The target was a DUF86 domain-containing protein from the Terrabacteria group, and the sequence used may represent a single domain of it.

Target sequence: MDTRVIEARLRKLNAYVGKLKTYRNVTIDEYLGDEDLQSIVERRMQLAIQVCIDIGNYIIAHRRLEIPDEEENIFVVLGHHHIIPEELAERIKGMIRFRNILVRDYLEIDQTIVHNILTHSLQDFDEFARAIVVWMDCEG

The starting design was a 91-residue minibinder: SEKREEYKKRLEEIKKKFDELFAEMKRKGVDPKLIKLQEKWFNTNYERYKSALNDDEFVNDEDDIFTMFGFLDTLFPYFEEIFEKEIKKMQ

A model of the two together, with the target as the first chain:
Amino acid sequence: MDTRVIEARLRKLNAYVGKLKTYRNVTIDEYLGDEDLQSIVERRMQLAIQVCIDIGNYIIAHRRLEIPDEEENIFVVLGHHHIIPEELAERIKGMIRFRNILVRDYLEIDQTIVHNILTHSLQDFDEFARAIVVWMDCEG
Amino acid sequence: SEKREEYKKRLEEIKKKFDELFAEMKRKGVDPKLIKLQEKWFNTNYERYKSALNDDEFVNDEDDIFTMFGFLDTLFPYFEEIFEKEIKKMQ
């Protein structure tokens, strides 16, 4: 396996999550009142989630794992094969559903949910990155 | 960039190859429910990478281009292998 593909994606993930962390102390009132900030946070979350999907798809293909029946089940497959912890897989599964809302402009996004993720859930990205690094080290 | 245009050309070649592969799956009598699932998986990924090629924020440096070639060289050949195996089962 060429780990450089995954490592390049992990660098991007760290950059997107790092940007999001600069805003994690923003109050709900400040966030709801700032549409420019909302756009920045939404975009960086979309990009971070996309990186996780890309890494998951790459691993599934490289290890010839079962193709999930829905895209949101990518992380369930990774958890089933012990590439990431199963409990983390369940938390991240919701990120794909959230990402699909972010890319569709015709639905109103609940900004209180976005703020909650920004302030409480960014560590799930860190846990994912660590699990992938640990897995790559065990495979080498 | 020149590399981005090369990526676009390769992605369209992949699309053409898979359209022919799905047509062959239908001709050989592969289970229509399985064809629909595999088409959905292919199209979801194809559209993602096609959209990413037109998004300067997502594909904007050598690392992005490098990883896109890595995905094209790993993800879609795996899809092709799986789908061809289903065709062979019909023999």
């Amino acid at each position: 396996m060429d780990t450089r593909v995954i490592e390049a994606r992990l660098r991007k993930l760290n950059a997107y999550v790092g940007k999001l962390k600069t805003y994690r102390n923003v109050t709900i009132d400040e966030y709801l009142g700032d549409e420019d900030l909302q756009s920045i946070v939404e975009r960086r979350m979309q990009l971070a989630i996309q990186v996780c999907i890309d890494i998951g798809n790459y691993i599934i293909a490289h290890r010839r794992l079962e193709i999930p029946d829905e895209e949101e089940n990518i992380f369930v497959v990774l958890g089933h094969h012990h590439i990431i912890p199963e409990e983390l897989a369940e938390r991240i599964k919701g990120m794909i559903r959230f990402r699909n809302i972010l890319v569709r402009d015709y639905l109103e996004i609940d900004q209180t949910i976005v703020h909650n993720i920004l302030t409480h859930s960014l560590q799930d990205f860190d846990e994912f990155a660590r699990a992938i690094v640990v897995w790559m080290d065990c495979e080498g | 960039s020149e590399k981005r245009e090369e990526y676009k050309k390769r992605l369209e070649e992949i699309k053409k190859k898979f359209d022919e592969l799905f047509a062959e799956m239908k001709r050989k009598g592969v289970d229509p429910k399985l064809i629909k699932l595999q088409e959905k998986w292919f199209n979801t990924n194809y559209e993602r990478y096609k959209s990413a090629l037109n998004d300067d924020e997502f594909v904007n440096d050598e690392d992005d281009i490098f990883t896109m070639f890595g995905f094209l060289d790993t993800l879609f050949p795996y899809f092709e292998e799986i789908f061809e195996k289903e065709i062979k089962k019909m023999q």

The site on the target was mostly helical. One end was basic, with Arg4, Arg9, Arg11 and Lys12 around the small side chains of Val5 and Ala8. A second stretch ran from Arg43 through Gln50, Asp54, Asn57, Tyr58 and Ala61. Beyond it, a loop presented Arg64, the nonpolar Ile67 and Pro68, and the acidic Asp69 and Glu70. The binder met this surface mainly with helices 2 and 4.

All structures and binding effects described here were predicted computationally, and none was measured. Each mutant was compared with the parent sequence, meaning the best design up to that point.

## Mutant 1: R48N

Arg48, in binder helix 2, lay against target Gln50 and formed a salt bridge with Glu71, close to the like charge of Arg99. R48N made no appreciable difference to predicted binding. The asparagine hydrogen-bonded to target Gln50 and Asp54, which, together with relief from charge repulsion, may have offset the lost salt bridge. The substitution was not kept.

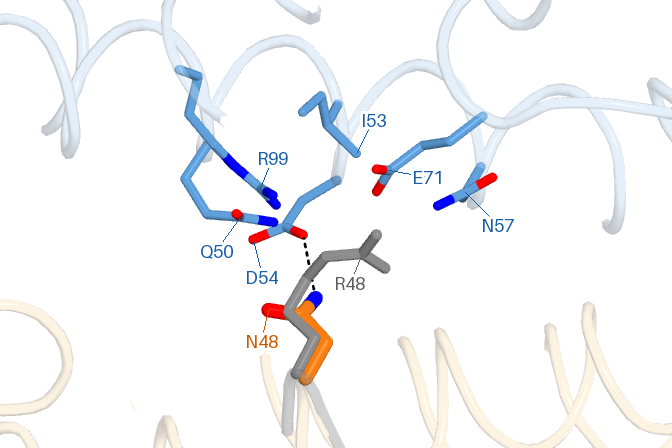
R48N is shown with the old side chain in gray, the new one in orange and target residues, including Gln50, Asp54, Glu71 and Arg99, in blue. Dashes in these pictures mark polar contacts in a single prediction; the text goes by what most predictions agree on, which may be fewer bonds.

## Mutant 2: L37D, Y49D, D64S, F66M

In helix 2, L37D replaced a leucine resting on target Asp69, and Y49D a tyrosine hydrogen-bonded to target Asp54. In helix 4, D64S replaced an aspartate paired with target Arg9 and Lys12, and F66M a ring lying over target Arg4 and Val5.

The result was a predicted loss, and the starting design was retained. Neither new aspartate held a steady contact, Ser64 only grazed its basic neighbours, and Met66 reached target Arg4 alone. Binder Thr67 and Phe71 also lost some packing. The combined erosion of contacts probably mattered, but no single substitution could be blamed.

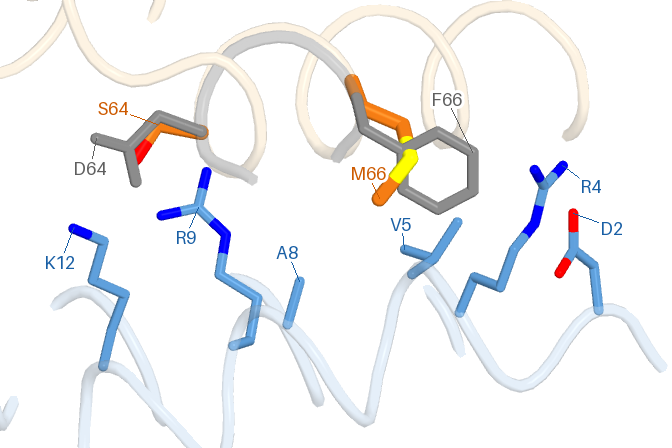
F66M and D64S are shown with target Arg4, Val5, Arg9 and Lys12.

## Mutant 3: E2S, D63E

E2S altered a helix 1 glutamate with no stable target contact. D63E lengthened a helix 4 aspartate that touched target Ala8 and formed a salt bridge with Arg11.

The pair produced a large predicted gain, and this mutant became the parent sequence. Ser2 remained off the interface, Glu63 kept the same partners, and binder Leu75 lost its packing against target Asn57. These contacts did not explain the gain.

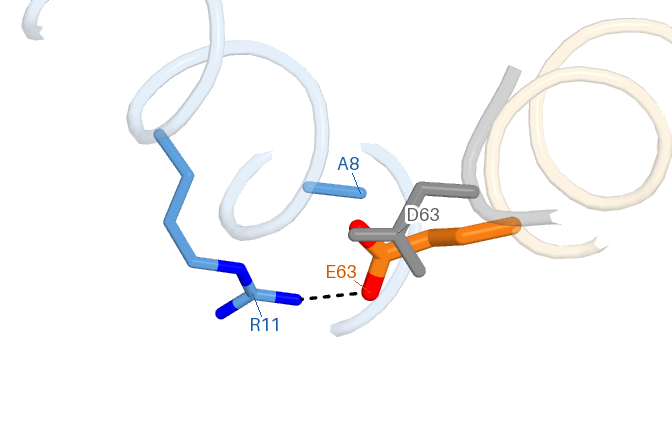
D63E is shown beside target Ala8 and Arg11.

## Mutant 4: F58Y

F58Y added a hydroxyl to a ring in binder helix 3 that sat against target Leu47 and Gln50. It was predicted to boost binding and was carried forward.

The tyrosine kept those partners and reached target Arg9, Tyr16 and Val51, with hydrogen bonds to Asp54 and to the backbone of Gln50 and Val51. Nearby, binder Asn60 lost its hydrogen bond to target Lys12. A ring able to both pack and hydrogen-bond may have suited this partly polar surface, at least in this parent sequence.

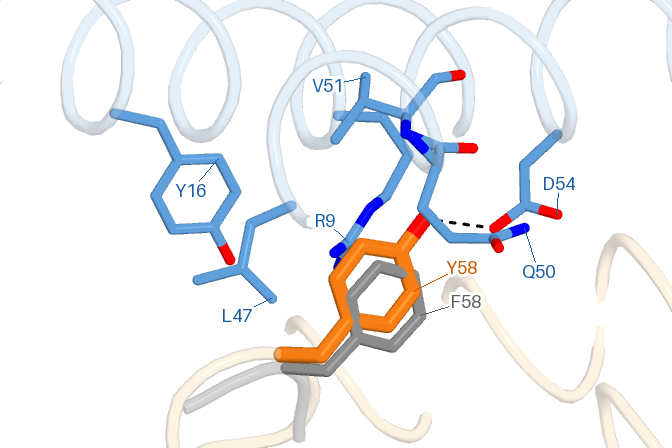
F58Y is shown among target Arg9, Tyr16, Leu47, Gln50, Val51 and Asp54.

## Mutant 5: R27K, R48Y, G70A, P77E

R48Y replaced the arginine that contacted target Gln50 and Glu71 near Arg99. G70A changed a helix 4 glycine that brushed target Val5 and Tyr58. R27K in helix 1 and P77E in helix 4 affected residues without steady target contacts.

The predicted effect was positive, and all four entered the parent sequence. Tyr48 leaned on target Gln50, Ala70 stayed marginal, Glu77 just reached target Arg64, and Lys27 found no partner. Helix 2 gained packing from Leu37 to target Ile67, and hydrogen bonds from Lys40 to the target Asp69 backbone and from Trp41 to target Asn57. It lost the bonds from Trp41 to the target Pro68 backbone and from Tyr49 to target Asp54. Replacing glycine and proline may have steadied helix 4, although no substitution was tested alone.

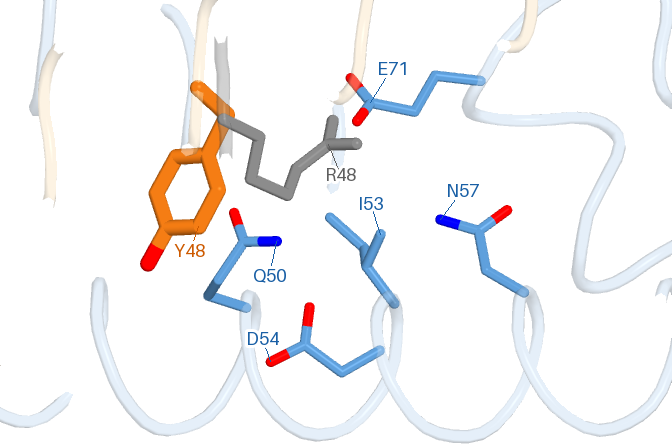
R48Y is shown with target Gln50, Asp54, Asn57 and Glu71.

## Mutant 6: E63D

E63D restored the original aspartate where binder Glu63 met target Ala8 and Arg11. The mutant was level with the parent sequence by the score and was not adopted. Asp63 made the same contacts, so either acid seemed adequate here. That cast doubt on side-chain length as the sole source of the gain in mutant 3.

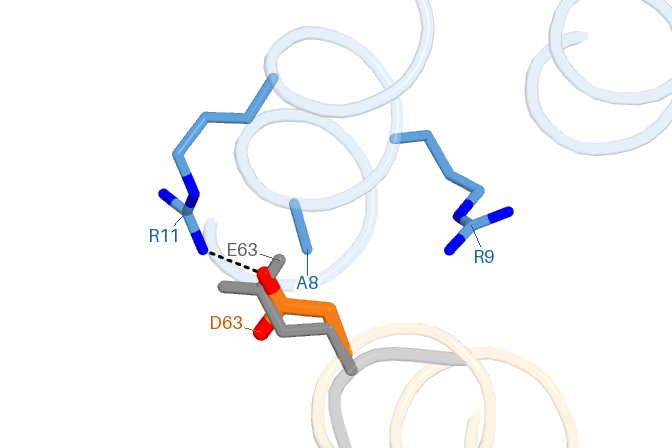
E63D is shown next to target Ala8, Arg9 and Arg11.

## Mutant 7: Y48H, Y58F, E63D, E77D

Y48H changed the ring on target Gln50, while Y58F reverted binder Tyr58, which had no steady target contact in this parent sequence. E63D shortened the acid at target Ala8 and Arg11, and E77D the one grazing target Arg64.

The predicted effect was neutral, and none was kept. His48 made only faint contact with Gln50, as did Asp77 with Arg64. Phe58 stayed disengaged, and Asp63 retained Ala8 but lost the salt bridge. The hydroxyl that helped in mutant 4 therefore appeared dispensable in this setting.

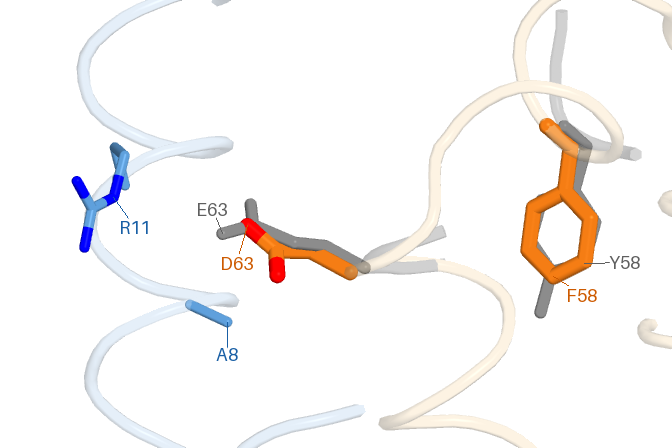
E63D and Y58F are shown with target Ala8 and Arg11.

## Mutant 8: E77Y

E77Y put an aromatic ring in place of the helix 4 glutamate at the fringe of target Arg64. Neither a gain nor a loss was predicted, so Glu77 stayed. The tyrosine also only skimmed Arg64, suggesting that the position was too peripheral for extra bulk to help.

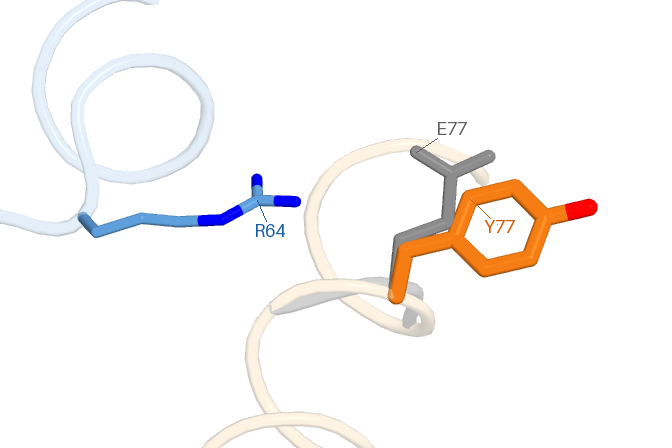
E77Y is shown near target Arg64.

## Mutant 9: I82K

I82K introduced a charge at binder Ile82 in helix 4, by then only lightly touching target Ile67. Predicted binding was essentially unchanged, and the parent sequence stood. Lys82 had no stable partner, while binder Tyr78 picked up packing on Ile67. There was probably little contact to lose.

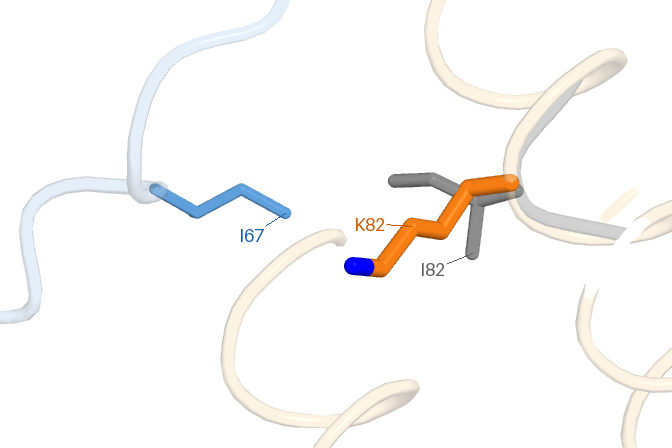
I82K is shown with target Ile67.

## Mutant 10: D55K

D55K reversed the charge of a binder loop residue that formed a salt bridge with target Arg43. The mutant was comparable to the parent sequence by the score and was set aside. Lys55 made no steady contact. A loop lysine may have been free to turn away, and exposed salt bridges often contribute little because water competes for both partners.

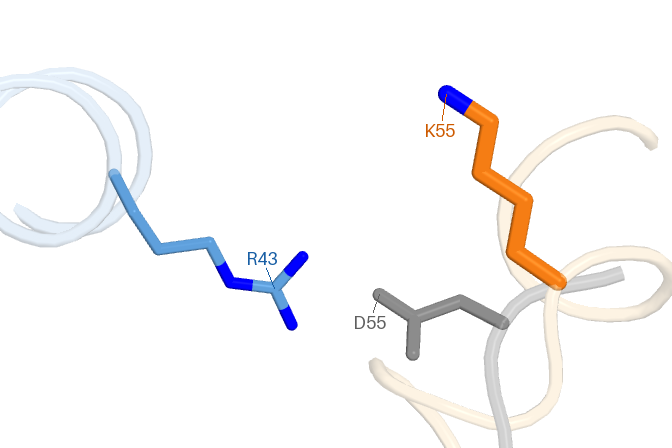
D55K is shown alongside target Arg43.

## Mutant 11: S2E, D64N

S2E returned glutamate to a helix 1 position outside the interface. D64N neutralized the helix 4 aspartate paired with target Arg9. Together they left predicted binding about where it was, and neither was retained.

Glu2 found no partner, and Asn64 hydrogen-bonded to Arg9, plausibly standing in for the salt bridge. Each substitution from mutant 3 had now been reversed without evident cost, leaving that large gain unexplained.

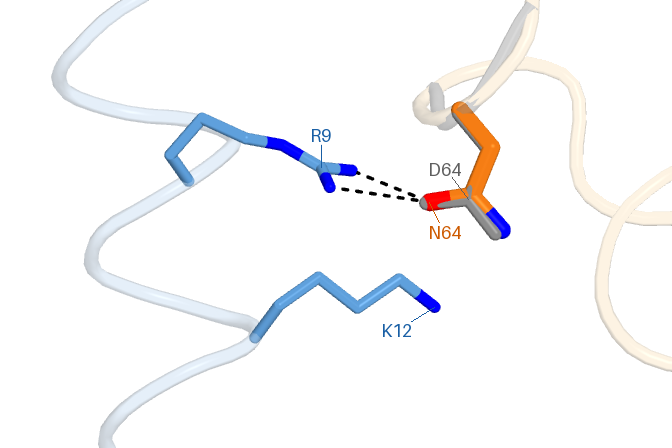
D64N is shown with target Arg9 and Lys12.

## Mutant 12: Y78F

Y78F removed the hydroxyl from a helix 4 tyrosine that lay against target Ala61 and Arg64 and hydrogen-bonded to the backbone of Arg64 and Leu65. The predicted effect was negligible, and Tyr78 remained. Phe78 lost the hydrogen bonds but kept the packing and added target Ile67, suggesting that nonpolar contact was sufficient.

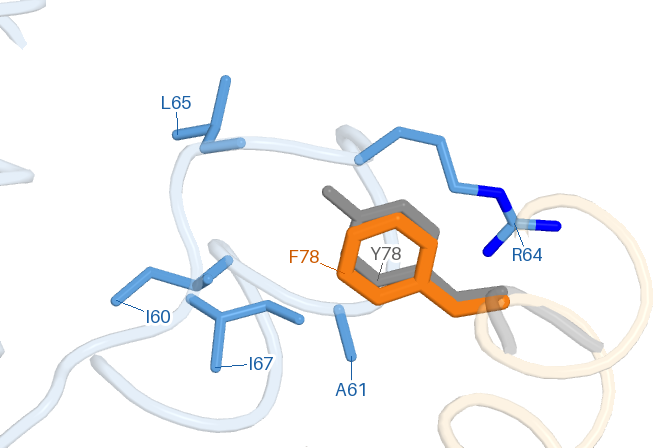
Y78F is shown among target Ala61, Arg64, Leu65 and Ile67.

## Mutant 13: Y78L

Y78L exchanged the same tyrosine, with its packing and backbone hydrogen bonds, for a smaller aliphatic residue. The mutant roughly matched the parent sequence by the score and did not replace it. Leu78 still covered target Ala61 and Arg64, so an aromatic ring did not appear necessary.

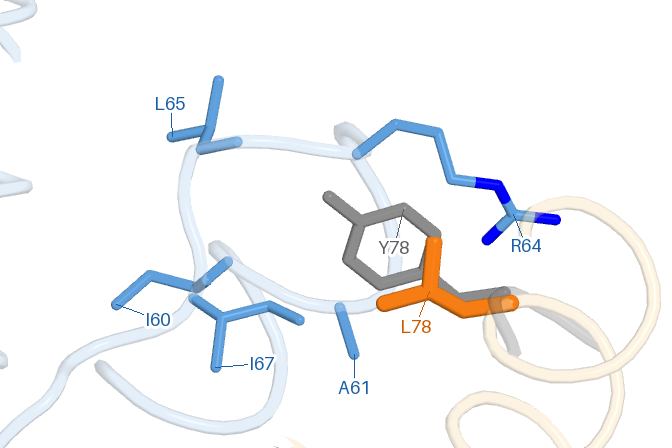
Y78L is shown with target Ile60, Ala61, Arg64, Leu65 and Ile67.

## Mutant 14: Y48R, T67S

Y48R restored arginine where binder Tyr48 rested on target Gln50. T67S removed a methyl group from a helix 4 threonine that touched target Val5 and Arg9 and hydrogen-bonded to the latter.

No clear change in binding was predicted, and the pair was dropped. Arg48 kept the Gln50 contact and formed a salt bridge with target Asp54, whereas Ser67 scarcely reached Val5 or Arg9. The effects may have cancelled, or both may have been small.

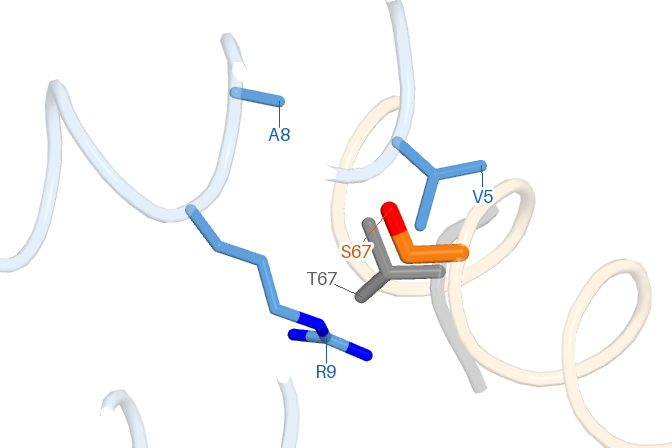
T67S is shown beside target Val5, Ala8 and Arg9.

## Mutant 15: E80K

E80K reversed the charge of a helix 4 glutamate that had no lasting target contact. Predicted binding held steady, and the substitution was not taken up. Lys80 also lacked a partner and was presumably too distant for its charge to matter.

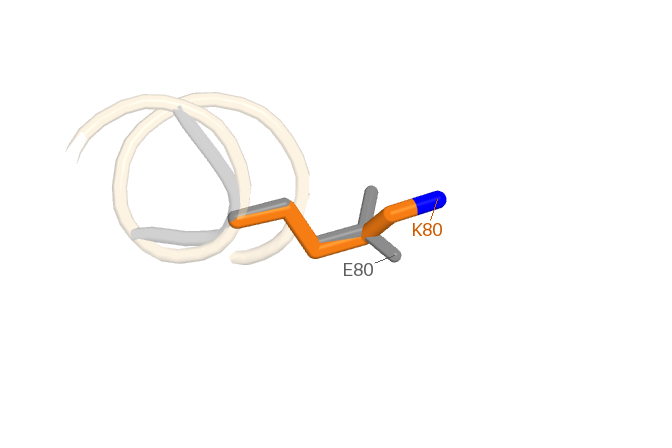
E80K is shown with no target residue near enough to be drawn.

## Mutant 16: L37I, W41M

L37I altered the helix 2 leucine on target Ile67 and Asp69. W41M replaced the tryptophan that spanned target Asn57, Ile60, Ala61, Ile67 and Pro68 and hydrogen-bonded to Asn57.

The mutant was neither superior nor inferior by the score, so the parent sequence was kept. Ile37 retained only Ile67, Met41 reached Asn57 and Ile67, and binder Lys40 lost its backbone hydrogen bond to the target. However, binder Leu75 gained packing on target Ala61, and binder Tyr78 and Phe79 on target Ile67. Helix 4 may thus have compensated for the missing indole ring.

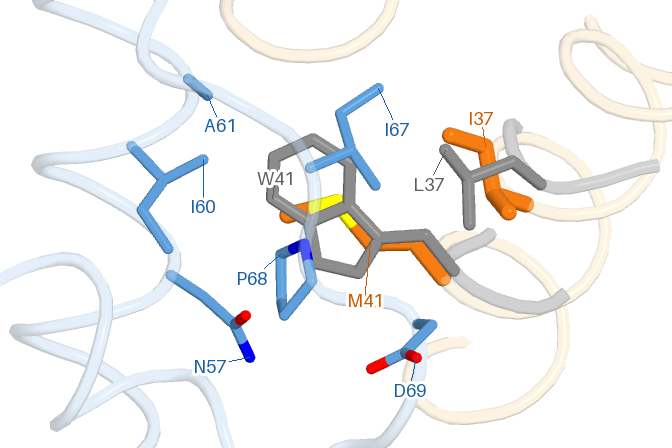
W41M and L37I are shown with target Asn57, Ile60, Ala61, Ile67, Pro68 and Asp69.

## Mutant 17: D64S

D64S, this time alone, replaced the binder aspartate that formed a salt bridge with target Arg9. Its predicted effect was neutral, and Asp64 was retained. Ser64 hydrogen-bonded to Arg9, as asparagine had, so a neutral polar partner seemed enough. The loss in mutant 2 therefore probably involved its other substitutions, although the parent sequence differed.

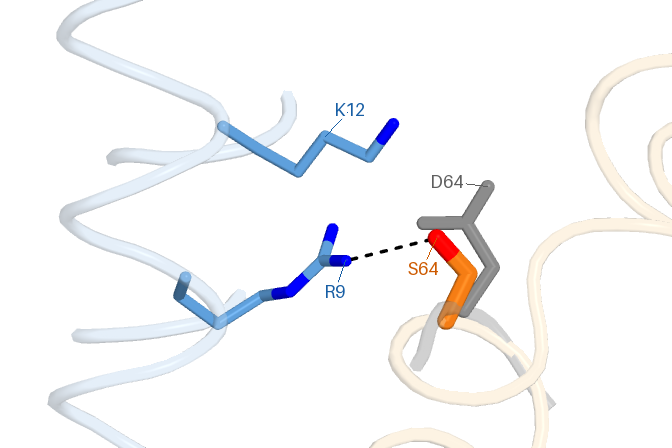
D64S is shown near target Arg9 and Lys12.

## Mutant 18: L75F

L75F enlarged a helix 4 leucine that made only glancing contact with target Ala61. It was predicted to diminish binding and was rejected.

Phe75 settled against target Asn57 and Ala61, while binder Phe71 lost those same partners and instead met target Val5, Arg9 and Asp54. The new ring probably displaced its neighbour one helical turn away into a less favorable position.

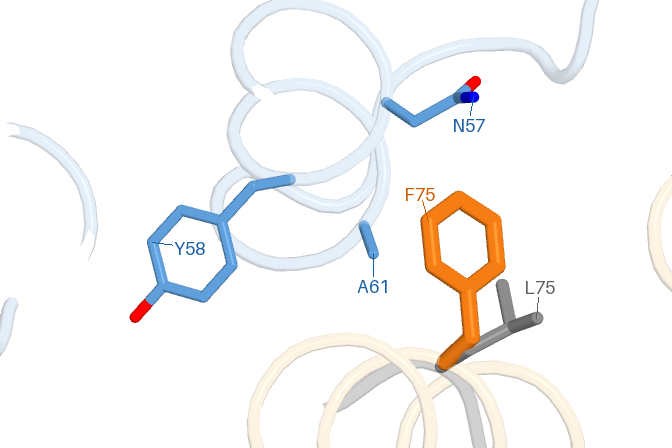
L75F is shown with target Asn57, Tyr58 and Ala61.

## The resulting design

Mutant 5 was the best design overall. It carried E2S, R27K, R48Y, F58Y, D63E, G70A and P77E, showed a large predicted gain over the start, and had a confidently modelled interface.

Final sequence: SSKREEYKKRLEEIKKKFDELFAEMKKKGVDPKLIKLQEKWFNTNYEYYKSALNDDEYVNDEEDIFTMFAFLDTLFEYFEEIFEKEIKKMQ

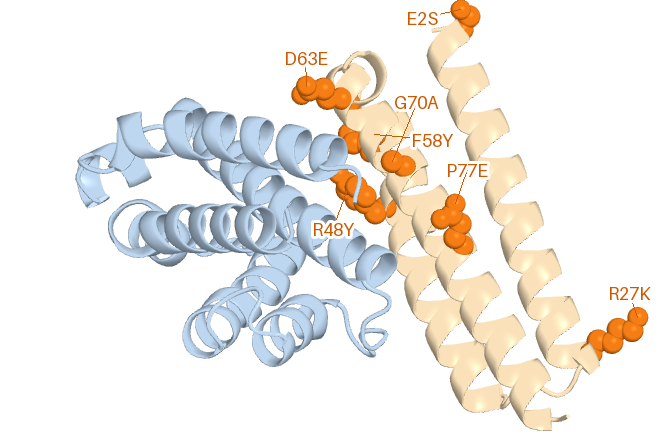
The whole final complex is shown with the target in pale blue, the binder in pale orange and the side chains that differ from the start as orange spheres.

The predictions favored a largely nonpolar centre, with binder Trp41, Phe71, Thr74 and Tyr78 covering the target from Asn57 into the following loop, and binder Leu37 and Gln38 against target Ile67. Position 78 accepted tyrosine, phenylalanine or leucine, and isoleucine at 37 was tolerated together with methionine at 41. Binder Phe66 and Thr67 covered target Val5. Replacing the glycine and proline in helix 4 was favored as part of a group that also included R27K and R48Y.

At the target's basic end, the predictions supported either acid at binder position 63 and a small hydrogen-bonding residue, charged or neutral, at 64. Binder Lys40, Asn45, Asp61 and Glu81 paired with target Glu70, Asn57, Lys12 and Arg64, respectively. Like Phe71 and Thr74, they were never varied, so their importance rested on modelled contacts alone. Binder position 48 took several chemistries, and the single substitutions tried at 55, 77, 80 and 82 had little predicted effect.

The predictions disfavored stripping contacts from positions 37, 49, 64 and 66 at once, and placing a bulky ring at 75. They favored keeping leucine there, with room for binder Phe71 to lie across target Asn57, Tyr58 and Ala61.